Student: The target is an alpha/beta fold hydrolase from Streptomycetaceae, possibly just one domain, and the binder is a 65-residue minibinder.

Target sequence: MTSSGLVECGDGAVWAQDSGGDGPPLVLLHPGVGDSRIWDGLWDRLTARHRLVRYDVRGYGRSPEPAGSYSHVADLHAVLDRFGLDRVHLVGCSMGGGTALGFALRHPGRVASLVLACPGVPGYPWPDEPESDAEDERLVAAGDLAGLTAFGLREWAASGSDAAAVEQLRSAARA

Starting design: MIVDLDDGDPAYGAVEALRHQLPNATVRPVGDPEDGIVRLEVTIRDADGELVTIPVTVVPPSALR

Backbone model:
């Protein structure tokens, strides 16, 4: 059952959503534009077989403005604890990729895998990519959510999801 | 970043970028890139001194177009 609401994070809060269920948990980290609704396409495709969690970073979307200094990694940690998640798959786009990397560095035992989209590694331009990080963020925010959804389905099937989940994904791809 | 080999290989660039962001982590490419998508294993030492290996997939902007 889907639940949503504010999660306390130190001196503030973030709005978070949990699809529920017993499937492998995937946590979705939005870029520096928009909010967690950028993940709507991925959400709709994967909730039948996976437990999805997303949240709006402080000051984005439905999350209150921060009252003082805060940590993206600490906020992610609070969200995982609030929903009782021990070890998760992280999907991070741009700003969210940086959060995922920082979390993995500090809490590697809490991370089952990472997907870093476009570009999740600040300060290093990938070969054949735009020179501006702002342009990369716009492309992802406006970009092909169908492509990111298809990538996510392949990644979690390849990461050893149970045989039924893999077969369901292959059946959907035939449609 | 200047390397001994041709830096046109996306896996090599991804390894160097992650090494910069995750000091003291071991970064190893897994298989060949597909459509610019790079698969890696990143090994990090946790607070108890245990080594943890995390699969990492890097998706460049060109792979999303």
């Amino acid at each position: 059952m889907t639940s949503s609401g504010l999660v306390e994070c130190g001196d503030g809060a973030v709005w978070a959503q949990d699809s529920g269920g017993d499937g492998p948990p995937l946590v979705l980290l939005h870029p520096g534009v928009g909010d967690s609704r950028i993940w709507d396409g991925l959400w709709d495709r994967l909730t039948a077989r996976h437990r999805l969690v997303r949240y709006d970073v402080r000051g984005y979307g439905r999350s209150p403005e921060p009252a003082g200094s805060y940590s993206h990694v600490a906020d992610l940690h609070a969200v995982l604890d609030r929903f009782g998640l021990d070890r998760v798959h992280l999907v991070g786009c741009s700003m969210g990729g940086g959060t995922a990397l920082g979390f993995a560095l500090r809490h590697p035992g809490r991370v089952a895998s990472l997907v870093l989209a476009c570009p999740g590694v600040p300060g290093y331009p990938w070969p054949d990519e735009p020179e501006s990080d702002a342009e990369d963020e716009r492309l992802v925010a406006a970009g092909d959510l169908a492509g990111l959804t298809a990538f996510g389905l392949r990644e979690w099937a390849a990461s050893g999801s149970d045989a039924a989940a893999v077969e369901q994904l292959r059946s959907a791809a035939r449609a | 970043m200047i390397v001994d080999l041709d830096d046109g290989d996306p896996a090599y660039g991804a390894v160097e970028a992650l090494r910069h962001q995750l000091p003291n982590a071991t970064v190893r490419p897994v298989g060949d890139p597909e459509d610019g998508i790079v698969r890696l294993e990143v090994t990090i030492r946790d607070a108890d001194g245990e080594l943890v290996t995390i699969p990492v997939t890097v998706v460049p902007p060109s792979a999303l177009r």

How does the design sit?

Tutor: Its third strand pairs through backbone hydrogen bonds with the target's L114, L116 and C118, while its helix lies against L101, V121 and Y124. Residues numbered above 100 are the target's, and the rest are the binder's. All structures and outcomes here are computed predictions, plausible but unverified by measurement.

Student: The first trial is H20Y, at a helix position with no steady target contact. Does it favour binding or disfavour it?

Tutor: It is predicted to disfavour it. The tyrosine only grazes G123 and the binder shifts, though the contacts don't explain the loss. The starting design remains the template, the best so far, on which each trial builds.

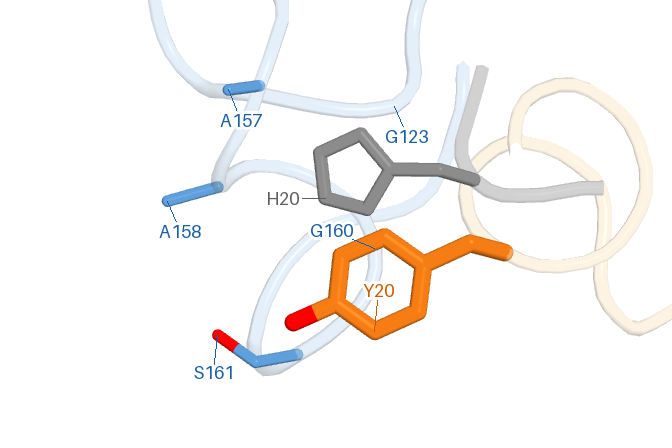
H20Y near the target's G123, with the old side chain gray, the new one orange and target residues blue. Throughout, dashed lines are the polar contacts of just the one model drawn; the text follows the consensus of the predictions, so the two can differ.

Student: A17 in the helix rests on V121 and Y124, and loop residue L22 on L105. Do A17I and L22F improve affinity?

Tutor: No, predicted affinity drops. F22 reaches L101 as well as L105, but I17 leaves its partners as the binder shifts, and Q21 loses its hydrogen bond to the P122 backbone. The extra bulk may displace the helix.

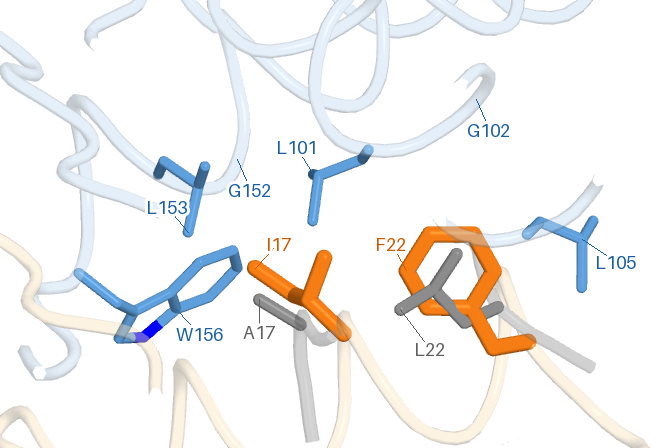
A17I and L22F with the target's L101, L105 and L153.

Student: Is binding preserved, improved or reduced when L22F joins Q21Y and V59F? Q21 has that bond to P122, while V59 in the third strand touches F151 and pairs with L116 and C118.

Tutor: Reduced, in the model. F22 again reaches L101, but Y21 gives up the P122 bond, and F59 lies on V115 without the C118 bond. Weaker strand pairing may contribute.

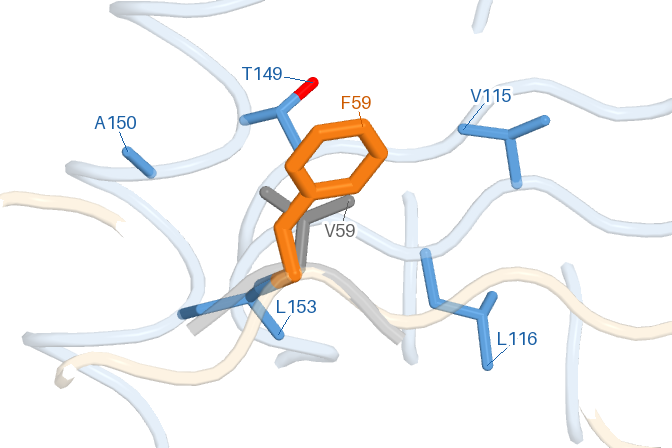
V59F beside the target's V115 and L116.

Student: Do A17I and V59P, changing the same helix contact and paired strand position, favour binding?

Tutor: They strongly disfavour it, by prediction. The binder sits differently, with I17 on P119 and P59 on V115, and position 59 loses its backbone bonds. Proline has no amide hydrogen to donate, so it probably breaks the pairing.

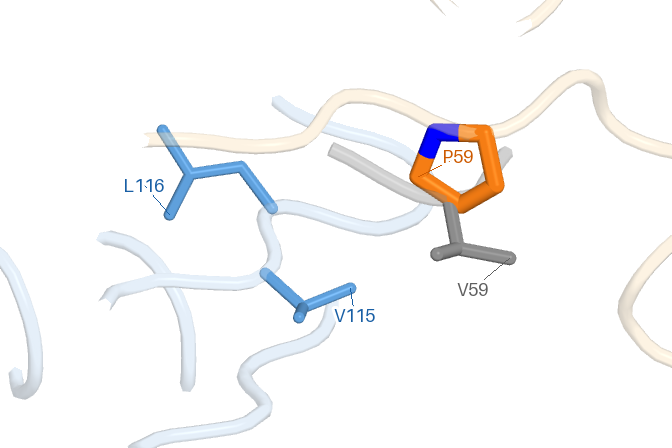
V59P beside the target's V115 and L116.

Student: Does affinity improve with A17V, V59F and P61E? The new site, loop residue P61, lies against C118 and D136.

Tutor: No, it is expected to drop. V17 finds no steady partner, F59 again lacks the C118 bond, and R39 loses a salt bridge to E155. E61 merely brushes P119, perhaps repelled by the similarly charged D136.

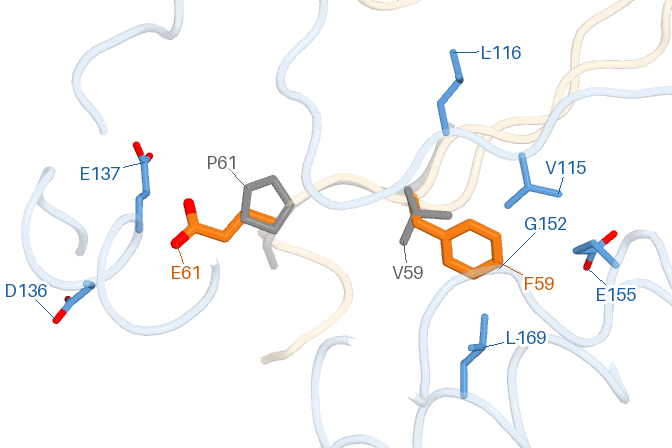
V59F and P61E with the target's V115, L116 and D136.

Student: I54, also in the third strand, touches P108, V111 and S113. What becomes of binding with I54M and V59T?

Tutor: The prediction is reduced binding, in a different orientation. M54 trades S113 for A104 and L114, while T59 loses F151 and the C118 bond. Threonine is shaped like valine but polar, which may suit this hydrophobic spot poorly, although the methionine could also be responsible.

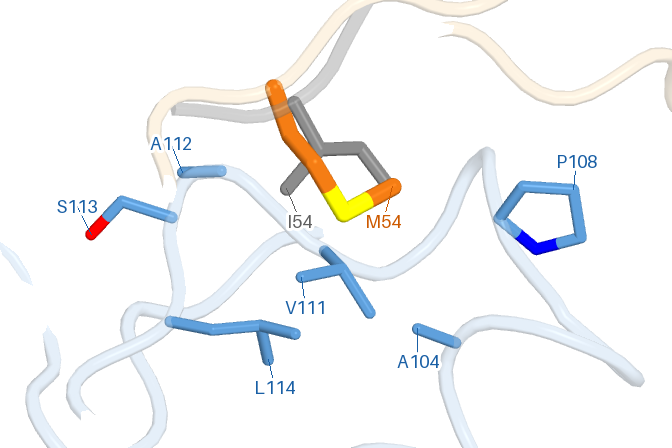
I54M among the target's A104, P108, V111 and L114.

Student: I44 in the second strand covers A104, L105 and P108. Does I44M, together with A17L and P61R, favour binding or disfavour it?

Tutor: The model says it favours it, and all three enter the template. R61 forms a salt bridge with D136, where glutamate offered the wrong charge. That is the likeliest gain, since L17 only skims P119, M44 keeps just P108, and the Q21 and R39 bonds disappear as the binder shifts. Still, no substitution is tested alone.

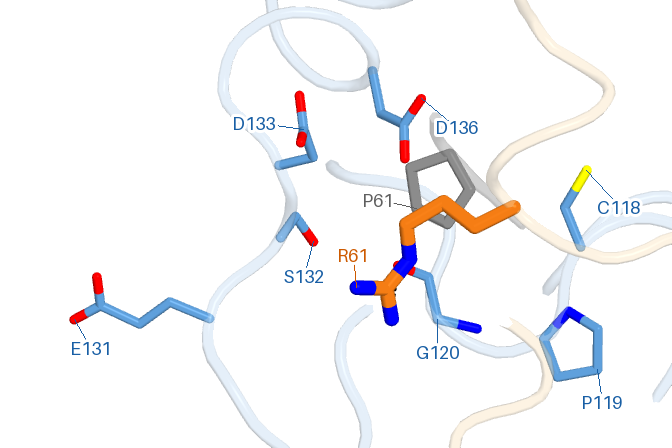
P61R near the target's C118 and D136.

Student: T57 pairs with L114 and L116, and R61 now holds D136. Do T57S and R61N raise affinity?

Tutor: No, computed affinity falls. S57 keeps the backbone bonds, but the shorter, neutral N61 loses the salt bridge and hardly reaches C118. That supports a role for the positive charge, though serine's lower preference for strands may matter too.

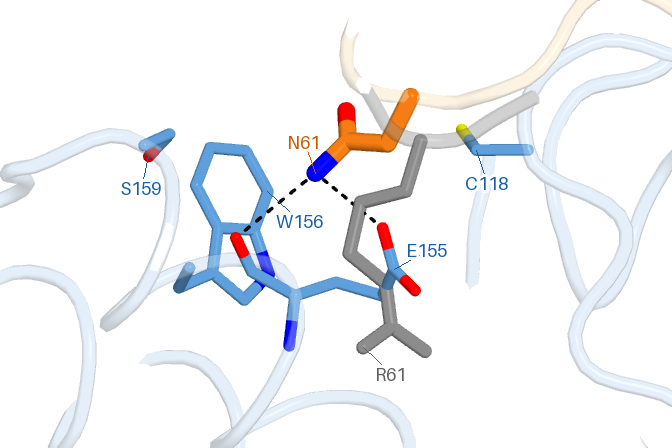
R61N with the target's C118, E155 and W156.

Student: L22 now lies on L101 and L105, while P55 touches S113 and pairs with L114. Is binding preserved, improved or reduced after L22W and P55L?

Tutor: Greatly reduced, according to the prediction. W22 adds A104, while L55 keeps the backbone bond but leaves S113, and Q21 comes off L101. Tryptophan may be too bulky, or the strand may need proline's rigidity.

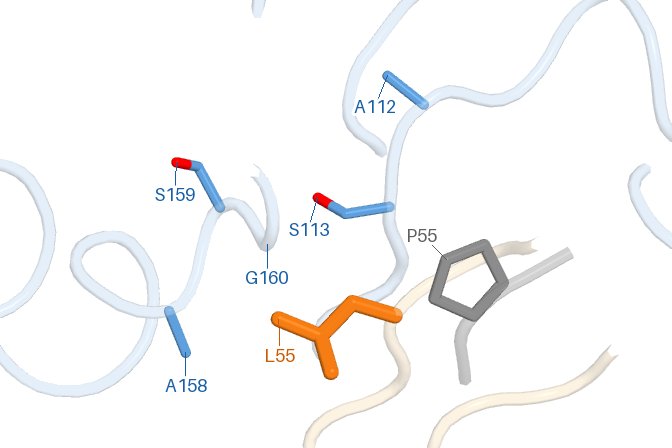
P55L near the target's A112 and S113.

Student: L64, in the binder's tail, rests on F151. Does L64G favour binding?

Tutor: It disfavours it in the model. Glycine makes no steady contact, and the binder shifts. This lone substitution suggests that the leucine provides useful hydrophobic contact, or that glycine leaves the tail too flexible.

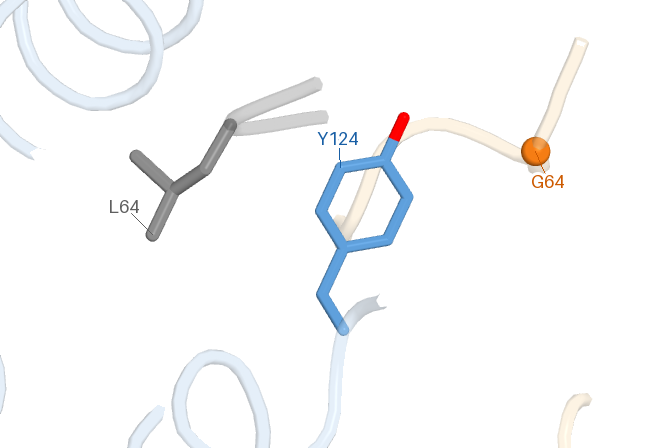
L64G with the target's Y124.

Student: Q21 in the helix now leans on L101. Does Q21A improve affinity?

Tutor: Yes, predicted affinity improves, and A21 joins the template. It touches both L101 and V121, L17 reaches V121, and H20 gains G123 and a hydrogen bond to the Y124 backbone. A small nonpolar side chain probably lets the helix settle closer, which fits the earlier loss in the trial containing Q21Y.

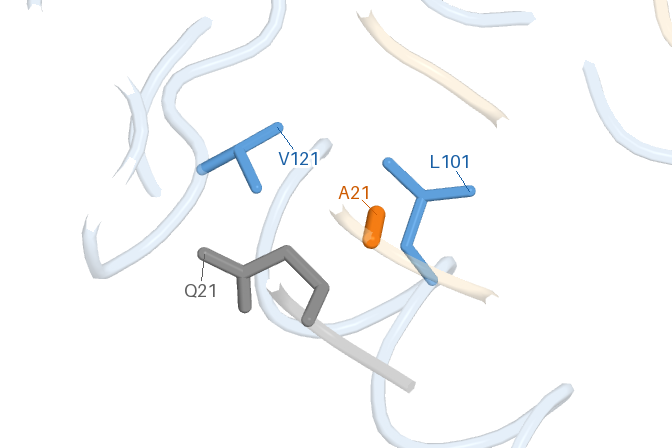
Q21A beside the target's L101 and V121.

Student: V56 in the third strand sits against L114 and L116. How does binding respond to V56F?

Tutor: It is predicted to be sharply reduced. The ring reaches L101 but leaves L116, and H20 loses its hold on G123 and Y124. The space seems sized for valine, so a larger group may lever the helix away.

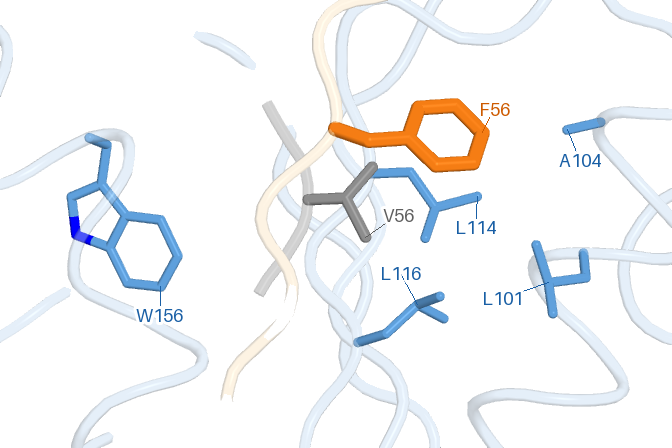
V56F among the target's L101, L114 and L116.

Student: R39 in the second strand now barely meets E155, M44 covers L105 and P108, and V59 touches A117 while pairing with L116 and C118. Do R39K, M44R and V59I favour binding or disfavour it?

Tutor: The predictions strongly disfavour them. K39 lies against E155 and W156, and I59 keeps the pairing and adds L148. R44 bonds to the L105 backbone but gives up the hydrophobic packing. A charge on that nonpolar patch is my main suspect.

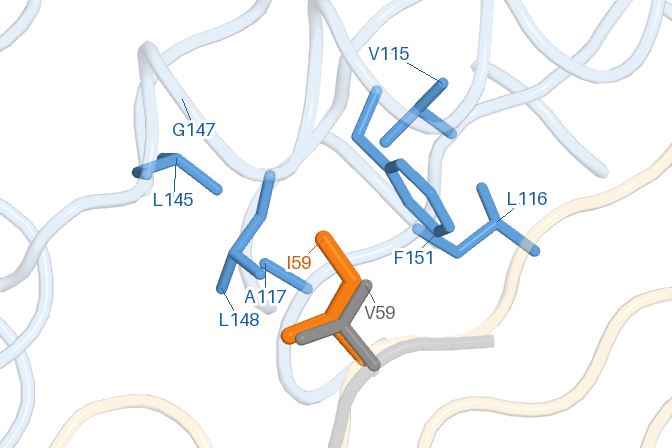
V59I near the target's L116, A117 and L148.

Student: L18 in the helix grazes L101 and L116, L22 rests on both L101 and L105, and E41 in the second strand has no steady partner. Do L18M, L22I and E41P improve affinity?

Tutor: No, modelled affinity drops steeply. M18 meets L101 and P41 meets L169, but I22 barely holds its leucines, and H20 and A21 lose contacts. Proline may distort the strand, or isoleucine may fit poorly; the trial cannot separate them.

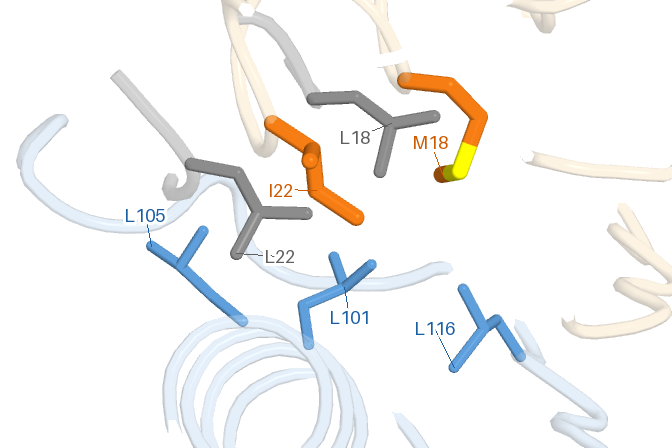
L22I and L18M with the target's L101, L105 and L116.

Student: Loop residue E34 just brushes R170, and V59 still touches A117. Is binding preserved, improved or reduced with E34I and V59I?

Tutor: Improved, by prediction, and both go into the template. I34 only grazes F151, while I59 keeps its backbone bonds and reaches L148. The binder's M1 and I2 also meet Y124 and P127. Isoleucine plausibly adds hydrophobic reach while suiting the strand, though E34I may share the credit. The earlier loss with V59I therefore probably comes from R39K or M44R.

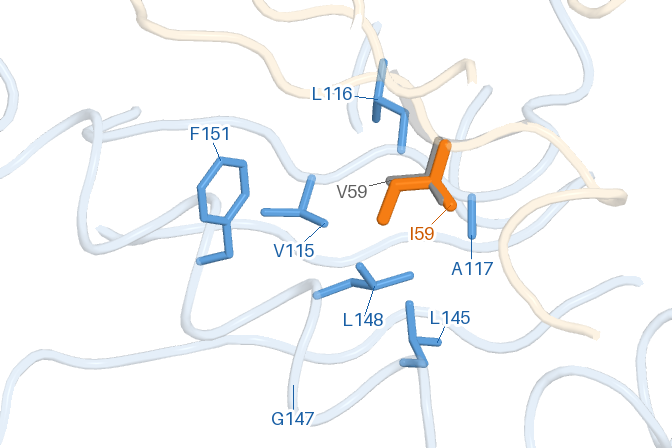
V59I with the target's L116, L148 and F151.

Student: V3 lies on Y124, and D35 has no steady contact. Do the loop substitutions V3E and D35N favour binding?

Tutor: They seem neither to favour nor to disfavour it in the model, so the template stands. Neither new residue holds the target, and M1 and I2 let go, but L17, A21 and I54 regain contacts. The binder's N-terminal contacts appear dispensable.

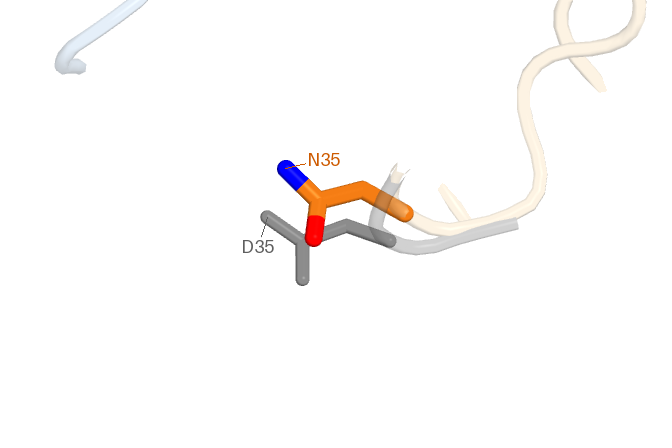
D35N, with no target residue close enough to be drawn.

Student: H20 now touches V121 and Y124 and bonds to the P122 backbone. Does H20Y improve affinity on this template?

Tutor: No, predicted affinity is steady, and histidine stays. Tyrosine loses the hydrogen bond but lies across V121, G123 and Y124, which may compensate. The same substitution hurts the starting design, so its effect seems to depend on how the helix sits.

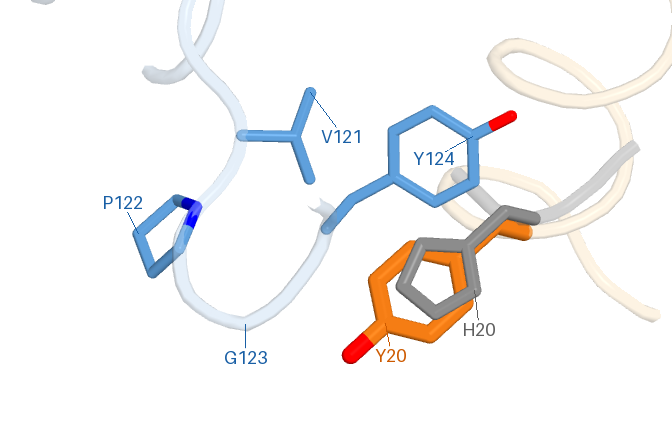
H20Y beside the target's V121, P122, G123 and Y124.

Student: Loop residue L5 lightly touches P119. Is binding preserved, improved or reduced by L5M?

Tutor: Preserved, as modelled, and the template is unchanged. M5 reaches W126 and P127, but M1 leaves Y124 and R39 leaves F151, so the changes may cancel.

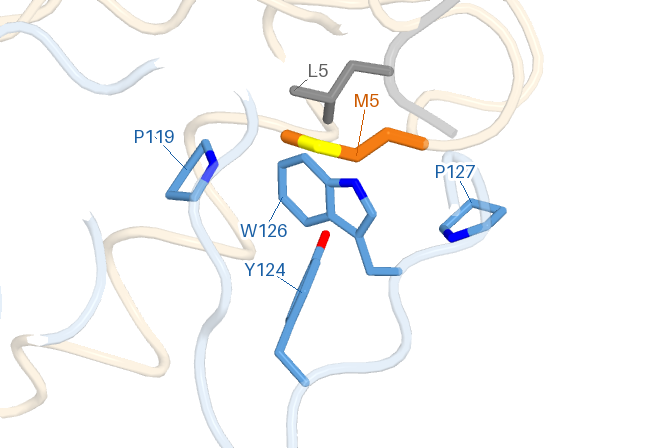
L5M near the target's P119, W126 and P127.

Student: Which design is best overall?

Tutor: The one carrying A17L, Q21A, E34I, I44M, V59I and P61R. It is predicted to bind far better than the starting design, with a confidently modelled interface.

Final design: MIVDLDDGDPAYGAVELLRHALPNATVRPVGDPIDGIVRLEVTMRDADGELVTIPVTVIPRSALR

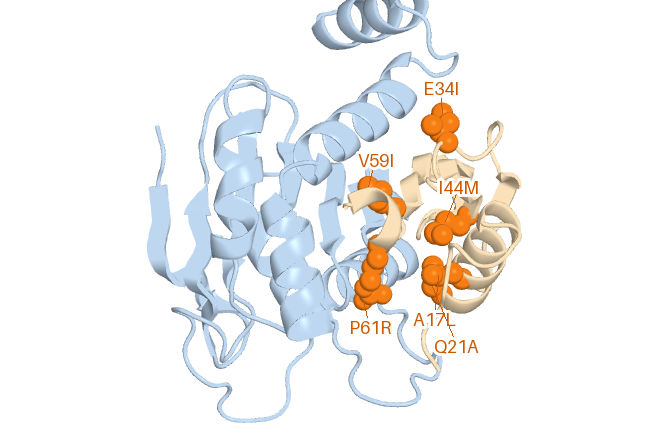
The whole final complex, with the target pale blue, the binder pale orange and side chains that differ from the start as orange spheres.

Student: What does this target want from a binder?

Tutor: The predictions favour a strand whose positions 55, 57 and 59 pair with the target's L114, L116 and C118. Along it, they favour valine at 56 and isoleucine or valine at 59, with I54 and P55 retained. In and just after the helix, they favour alanine at 21 and leucine at 22 against L101 and L105, with L17 and a histidine or tyrosine at 20 near V121. Position 44 seems to need a hydrophobic side chain over P108, position 61 a positive charge for D136, and position 64 a hydrophobic one such as leucine.

They argue most directly against phenylalanine at 56 and glycine at 64. Evidence from combined substitutions also counts against proline at 41 or 59, phenylalanine or threonine at 59, aromatic rings at 21 or 22, arginine at 44, and glutamate or asparagine at 61.